Biochemist: A tyrosine stands out in this site, on a target helix between an aspartate and another tyrosine. The target is an HTH MarR-type domain-containing protein from Phascolarctobacterium, and the binder is an 86-residue helical miniprotein.

Target: MTHKLPIDAIKTLLIACHEAKRVVELQPPLPEGLTPGNLKVLDYIEYLERTAQPPKVSDIADLLQVTRPGITRLVGELQAINVIEKFSDEQDKRIVRLRMTDAGRKIHAYYIEQYHGWLATQLTDISEADINTTAATIAKLYQTMSTHKPALQGHAPTIRKRKEKNND

Starting binder: DDVDEIKKILKEIKKQLKLVKKYAKEGDKKRLFQATIKFYELMARFLKAVEDSDDGDDDDIKKLKKEYRKASTEFYHIMQFYLLNQ

Folding the sequences together gives this model.
Amino acid sequence: MTHKLPIDAIKTLLIACHEAKRVVELQPPLPEGLTPGNLKVLDYIEYLERTAQPPKVSDIADLLQVTRPGITRLVGELQAINVIEKFSDEQDKRIVRLRMTDAGRKIHAYYIEQYHGWLATQLTDISEADINTTAATIAKLYQTMSTHKPALQGHAPTIRKRKEKNND
Amino acid sequence: DDVDEIKKILKEIKKQLKLVKKYAKEGDKKRLFQATIKFYELMARFLKAVEDSDDGDDDDIKKLKKEYRKASTEFYHIMQFYLLNQ
């Protein structure tokens, strides 16, 4: 089987992943109580409010089964800082729905709409097609590395520190 | 024609989104990864087909772009929560 990619291209890809970590660190700092995780929940609540109706807690849990232990906590965090509120469905009081408060709408507008809108105005040299290709490439890399163990030959080499020469 | 080609790609996008949702719900990581890679590729095909049509003001194409954006936004939310579990 012949390799399709030169080793330097592999190194380039891994360097780009390292730089992507630095890019994430440049995002605006979040105020106390707001985290990247609960902000994503807020963003999804806004999306469902706008495109359908205020979601049930179960609607969020159904979509996000792989994050099951964290969804109830993330919702509680948003409630604790008054960015969302629960209310009873008018037709079935057993159903609890979630909606943004006025404070939640301001948070969403500042940290998501304005920041992403600003960033979109700055990235005029990047096409949507390039963004999708980049995302696909990272997904392929992640799939390979997370599902396959490297087939390395032999034992890992021993690494030894050099001893300082002592003249007693 | 160009509109018919764009409609066909969008139909494949909608079908692929259902598979992404299914595999995310089932916890099938291998099939989920494969479905997301295919979804990104279909988005690139859609965007290229729209660009190649040179008819961005067509009312049918504008409607198809709106449906595309709805599908891509929903895909984004699914993937953001999937990544939180990493």
């Amino acid at each position: 089987m012949t390799h399709k990619l030169p080793i330097d291209a592999i190194k380039t890809l891994l360097i780009a992943c390292h730089e992507a970590k630095r890019v994430v660190e440049l995002q605006p700092p979040l105020p106390e109580g707001l985290t990247p995780g609960n902000l994503k929940v807020l963003d999804y609540i806004e999306y469902l409010e706008r495109t359908a109706q205020p979601p049930k807690v179960s609607d969020i849990a159904d979509l996000l089964q792989v994050t099951r232990p964290g969804i109830t906590r993330l919702v509680g965090e948003l409630q604790a800082i008054n960015v969302i509120e629960k209310f009873s469905d008018e037709q079935d009081k057993r159903i609890v729905r979630l909606r943004m408060t006025d404070a939640g709408r301001k948070i969403h507008a500042y940290y998501i709409e304005q920041y992403h809108g600003w960033l979109a105005t700055q990235l005029t040299d990047i096409s949507e097609a390039d963004i999708n290709t980049t995302a696909a490439t990272i997904a392929k890399l992640y799939q390979t590395m997370s599902t396959h163990k490297p087939a390395l030959q032999g034992h890992a080499p021993t690494i030894r520190k050099r001893k300082e020469k002592n003249n007693d | 024609d160009d509109v018919d080609e764009i409609k066909k790609i969008l139909k494949e996008i909608k079908k692929q989104l259902k598979l992404v949702k299914k595999y995310a719900k089932e916890g099938d990581k291998k099939r989920l990864f494969q479905a997301t890679i295919k979804f990104y590729e279909l988005m690139a095909r859609f965007l290229k087909a729209v660009e190649d049509s040179d008819d961005g003001d067509d009312d049918d194409i504008k409607k198809l772009k709106k449906e595309y954006r709805k599908a891509s936004t929903e895909f984004y939310h699914i993937m953001q929560f999937y990544l939180l579990n990493q």

Structural biologist: That is the target's Tyr44. The binder's third helix lies across it, while its second helix meets the target between Glu128 and Gln143. All structures and binding effects here are computed, not measured.

Biochemist: Consider the binder mutations Y40Q+Q80D+F81G. Do they raise, lower or preserve binding?

Structural biologist: They are predicted to preserve it, and the baseline stays. On helix 2, Gln40 lies against the target's Ala135 and Ala136, as tyrosine does. On helix 3, Gly81 gives up the ring's packing with target Val41, Tyr44 and Leu64, while Asp80 gains a salt bridge to target Lys40 and a hydrogen bond to Tyr44. Gains and losses may cancel.

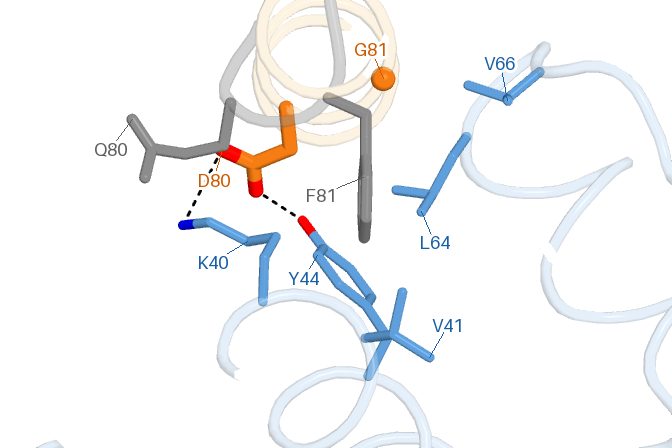
F81G and Q80D near target Lys40, Val41, Tyr44 and Leu64, with old side chains gray, new ones orange and target residues blue. The close-ups each come from a single predicted structure, whose polar contacts are dashed; only those that persist from model to model count as bonds in the text.

Biochemist: How would you characterise E41S+Q86A?

Structural biologist: Neutral: predicted binding is essentially unaltered, so neither is kept. Helix 2 loses its salt bridge from Glu41 to target Lys140, and the binder's last residue loses its hydrogen bond and packing with target Tyr142. Neither link seems essential, though a new hydrogen bond from binder Tyr76 to target Asn132 may compensate.

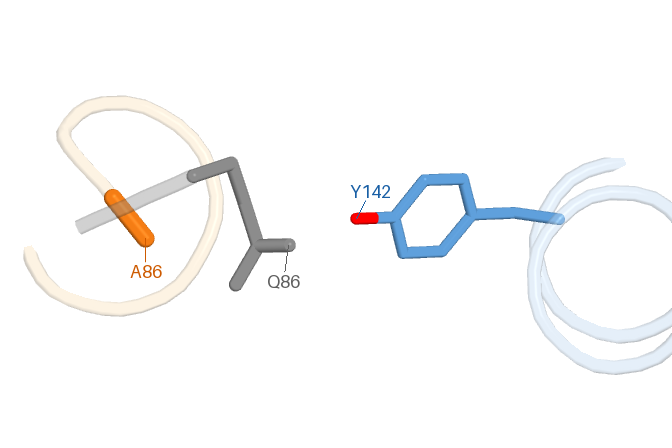
Q86A beside target Tyr142.

Biochemist: What verdict would you give K30Q+H77F?

Structural biologist: Favourable; predicted binding goes up, and both join the baseline. Position 30, on helix 2, only grazes target Gln143 either way. On helix 3, Phe77 meets the same target residues as histidine: Asp43, Tyr44 and Tyr47. A less polar ring may suit those tyrosines better, but the paired change leaves the credit uncertain.

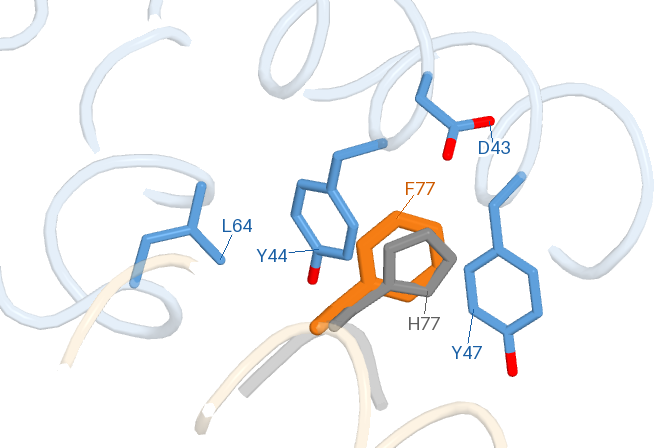
H77F against target Asp43, Tyr44 and Tyr47.

Biochemist: Is E41R+Y68F+F77N worth pursuing?

Structural biologist: No, it is predicted to bind far worse, with no reliable placement on the target, so I can only infer from the baseline's contacts. Arg41 would face the like charge of target Lys140, Phe68 on helix 3 lacks the hydroxyl that bonds to target Glu128, and Asn77 removes the ring from the target's tyrosines. Any could contribute.

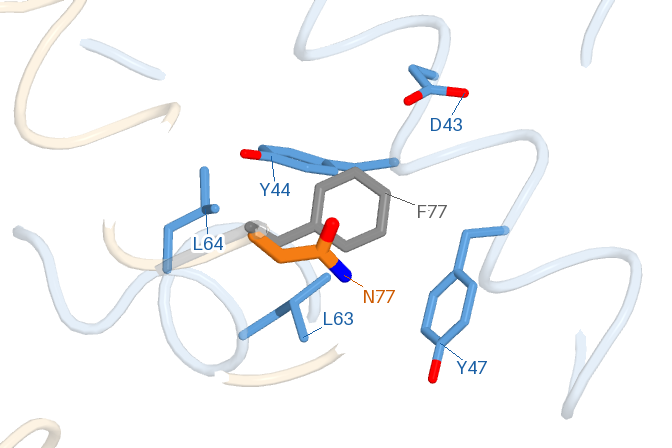
F77N with target Asp43, Tyr44 and Tyr47.

Biochemist: Does Y40L+L47V give the target a stronger partner than the baseline?

Structural biologist: No, an equivalent one in the models, so it is set aside. Both smaller side chains on helix 2 keep their target neighbours, Leu40 with Ala135 and Ala136, and Val47 with Glu128 and Ala129. That alanine surface apparently needs no aromatic ring.

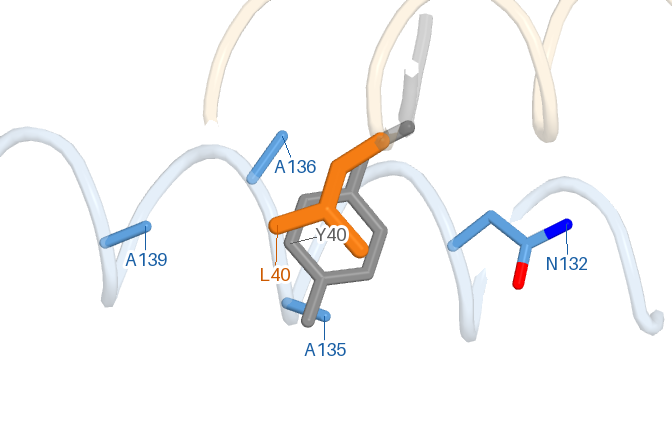
Y40L over target Ala135 and Ala136.

Biochemist: Take E41Q alone. Does binding rise, fall or hold?

Structural biologist: It is predicted to hold, and Glu41 stays. The neutral amide loses the salt bridge and only brushes target Ala136 and Lys140. This single mutation suggests that the charge pair adds little.

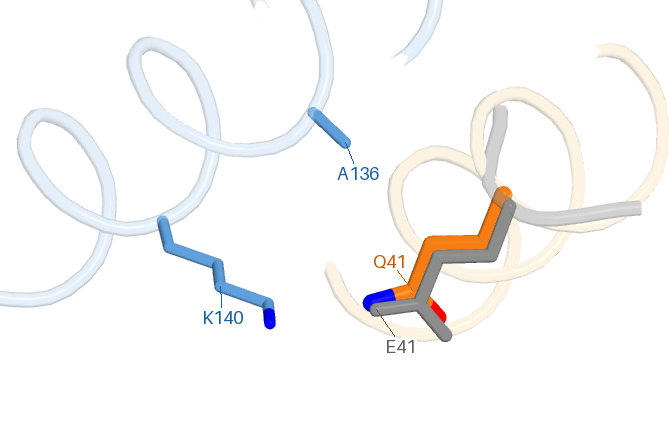
E41Q near target Ala136 and Lys140.

Biochemist: How would you describe the effect of F33L?

Structural biologist: Favourable: predicted binding improves, and Leu33 enters the baseline. It keeps helix 2 against target Tyr142 and Gln143 and adds Ala139, while binder Ile37 now reaches Gln143 too. Leucine probably fits more snugly than the rigid ring, and here the gain belongs to one mutation.

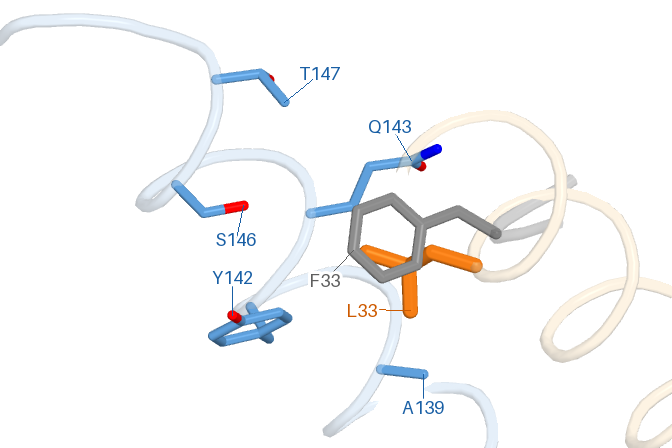
F33L among target Ala139, Tyr142 and Gln143.

Biochemist: Your verdict on L33V+K48L+R69K?

Structural biologist: Unfavourable; predicted binding goes down, so the baseline stands. The shorter Val33 loses target Ala139 and Tyr142, retaining only Gln143. Leu48, on helix 2, meets target Ala129 just as lysine does. On helix 3, Lys69 fails to keep arginine's salt bridge to target Glu128, and binder Tyr68 loses its hydrogen bond there. Either weakened patch could be responsible.

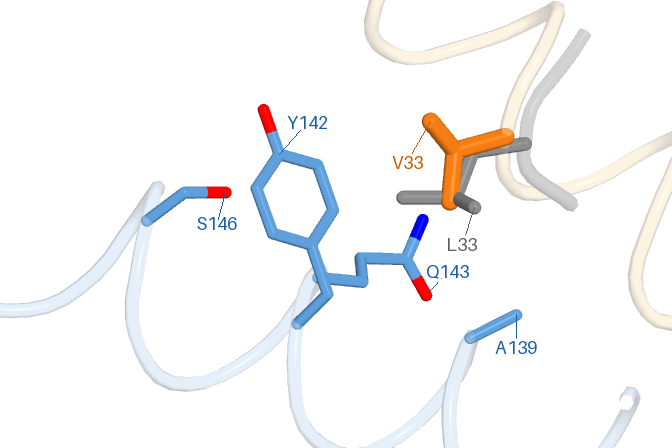
L33V near target Ala139, Tyr142 and Gln143.

Biochemist: Is there reason to pursue K25H+I37Q+T73Y?

Structural biologist: Not for binding, which is predicted to be about unchanged. His25, on helix 1, adds hydrogen bonds to target Gln65, and Tyr73, on helix 3, rests on target Tyr47 as threonine does. On helix 2, Gln37 keeps target Lys140 but loses isoleucine's contacts with Ala139 and Gln143, and the Glu41 salt bridge goes too. The new bonds may merely offset those losses.

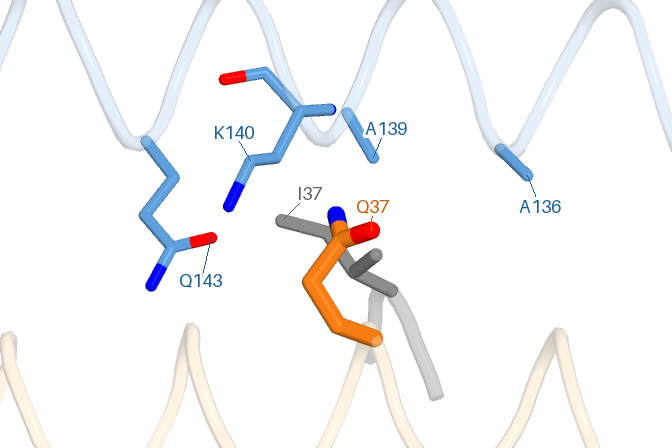
I37Q near target Ala139, Lys140 and Gln143.

Biochemist: Would I78V+N85Q make a stronger partner than the baseline?

Structural biologist: Yes, a stronger one by prediction, and both helix 3 mutations carry forward. Val78 trades packing on target Leu64 for a faint touch on Leu63. Where Asn85 only skims target Val66, the longer Gln85 settles against it and hydrogen bonds to the backbone of Gln65. That extra reach is the likelier cause, though it is not tested alone.

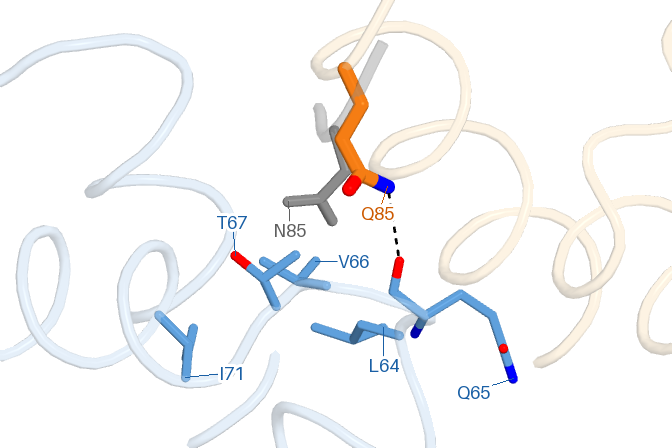
N85Q beside target Gln65 and Val66.

Biochemist: Consider Q34T+D52A+D58T. Is binding raised, lowered or preserved?

Structural biologist: Raised, in the models, and all three join the baseline. On helix 2, Thr34 forms a hydrogen bond to target Gln143, which glutamine hardly reaches. Position 52 on that helix and 58 in the following loop make no lasting target contact before or after. The new bond is a plausible cause, but removing two negative charges could matter too.

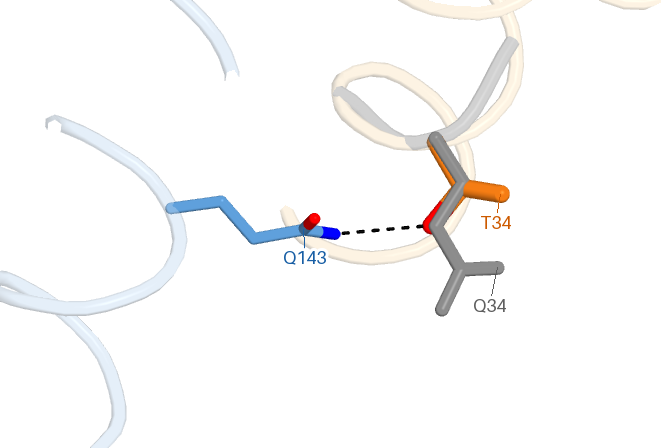
Q34T beside target Gln143.

Biochemist: How would you characterise Y40Q+D54S+F81G?

Structural biologist: Unfavourable: predicted binding suffers, and none is kept. Gln40 retains the target's two alanines and adds a hydrogen bond to the Ala136 backbone, while loop position 54 stays clear of the target. Gly81 abandons the ring's packing on target Lys40, Val41, Leu64 and Val66. Unlike the first round, there is no Asp80 to compensate, which may explain the difference, although the baseline has also changed.

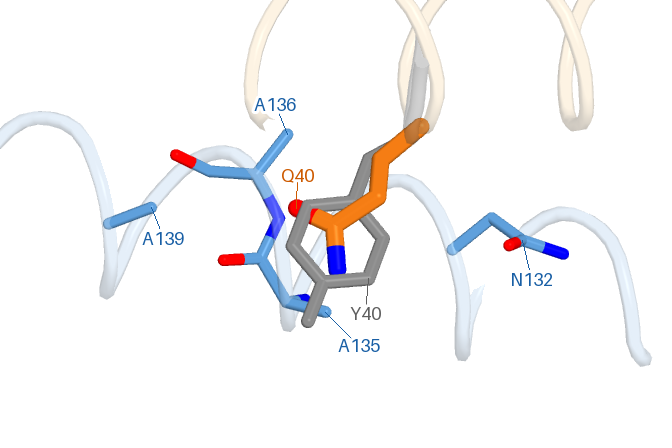
Y40Q over target Ala135 and Ala136.

Biochemist: And your verdict on I61V?

Structural biologist: Neutral; predicted binding is flat, so Ile61 remains. Neither side chain at this helix 3 position holds a target contact. A hydrogen bond appears elsewhere, from binder Lys29 to target Tyr142, without evident benefit.

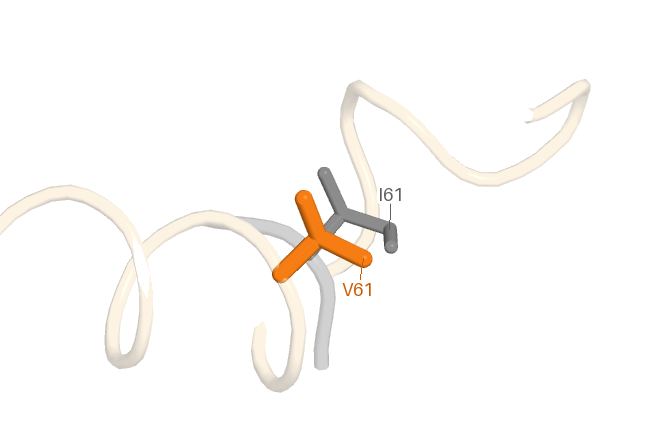
I61V, with no target residue close enough to be drawn.

Biochemist: Is L47V+F81G worth taking further?

Structural biologist: No, it is predicted to bind worse. Val47 keeps target Glu128 but loses Ala129, as does binder Ala44. Gly81 again leaves only slight contact with target Leu64 and Val66. Since L47V is tolerated alongside Y40L, I suspect the missing ring, though glycine may also loosen helix 3.

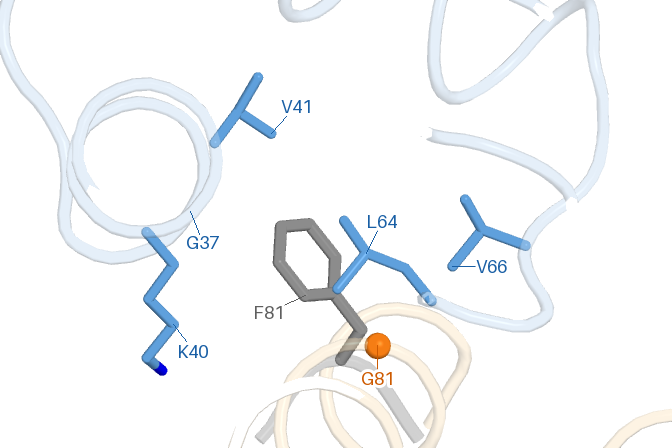
F81G near target Lys40, Val41, Leu64 and Val66.

Biochemist: Does A24S+Y76Q+L84K offer the target a stronger partner?

Structural biologist: No, a weaker one in the predictions, so the baseline holds. Ser24, on helix 1, loses a marginal contact with target Gln65, and position 76, on helix 3, has no stable partner either way. Further along, Leu84 lies against target Gly37 and Lys40, whereas Lys84 shifts to Leu74 and comes close to the target's Arg73. Lost packing and repulsion between positive charges could explain the drop.

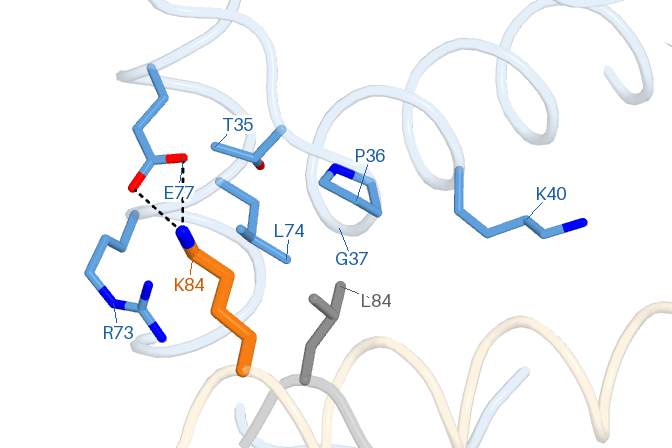
L84K near target Gly37, Lys40, Arg73 and Leu74.

Biochemist: Consider Y40W+A44L+F81W. Does binding go up, go down or stay level?

Structural biologist: It is predicted to go down, so none is kept. Trp40 adds target Ala139. On helix 2, Leu44 keeps alanine's contact with target Ala129, but binder Lys48 loses its own. Trp81 loses target Val41 while gaining Gly37, Leu74 and a hydrogen bond to the Leu64 backbone. The contacts don't explain the decline; the added bulk may fit poorly.

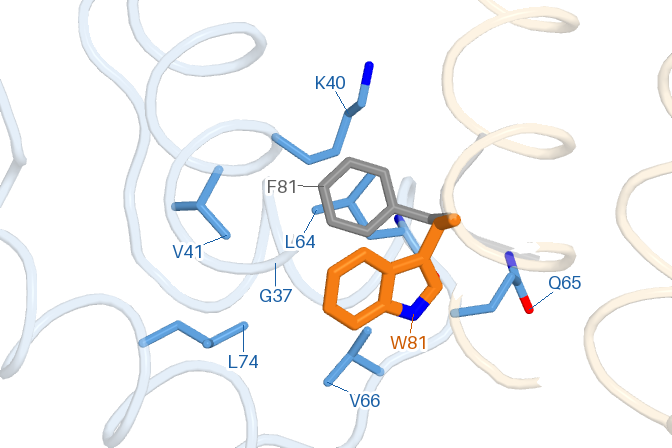
F81W among target Gly37, Val41, Leu64 and Leu74.

Biochemist: Which design comes out best overall?

Structural biologist: The one carrying K30Q+F33L+Q34T+D52A+D58T+H77F+I78V+N85Q. It is predicted to bind far better than the start, with a confidently modelled interface.

Final binder: DDVDEIKKILKEIKKQLKLVKKYAKEGDKQRLLTATIKFYELMARFLKAVEASDDGDTDDIKKLKKEYRKASTEFYFVMQFYLLQQ

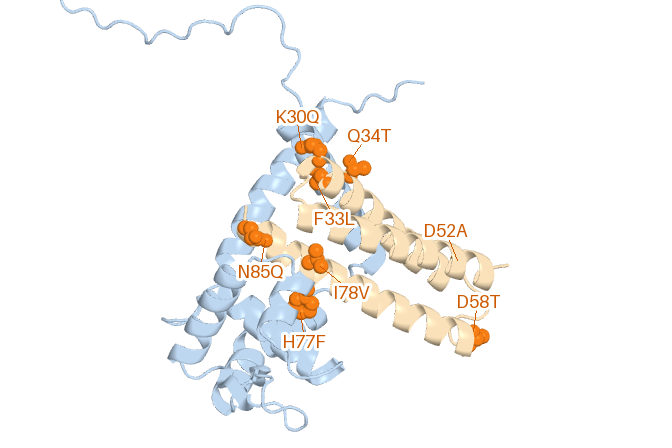
The final complex, with the target pale blue, the binder pale orange and side chains that differ from the start as orange spheres.

Biochemist: So what does this target want from a binder?

Structural biologist: The predictions favour well-fitted nonpolar side chains on two helices, with polar bonds at the edges. On binder helix 3, that means Phe77 against the target's Tyr44 and Tyr47, Phe81 against Val41, Leu64 and Val66, and Leu84 against Gly37 and Lys40. Gln85 reaches the target's backbone at Gln65, while Tyr68 and Arg69 hold target Glu128.

On helix 2, the clearest preference is leucine at 33, against target Tyr142 and Gln143, with Ile37 packing nearby and Thr34 bonding to Gln143. Binder position 40 appears more forgiving, and the charge on Glu41 looks dispensable.

The predictions argue against removing the ring at 77, or at 81 without compensation, shortening 33 to valine, disturbing the bonds to target Glu128, placing positive charges at 41 or 84, and enlarging 40, 44 and 81 together. Each warning comes from combined mutations, so the individual culprits remain inferences.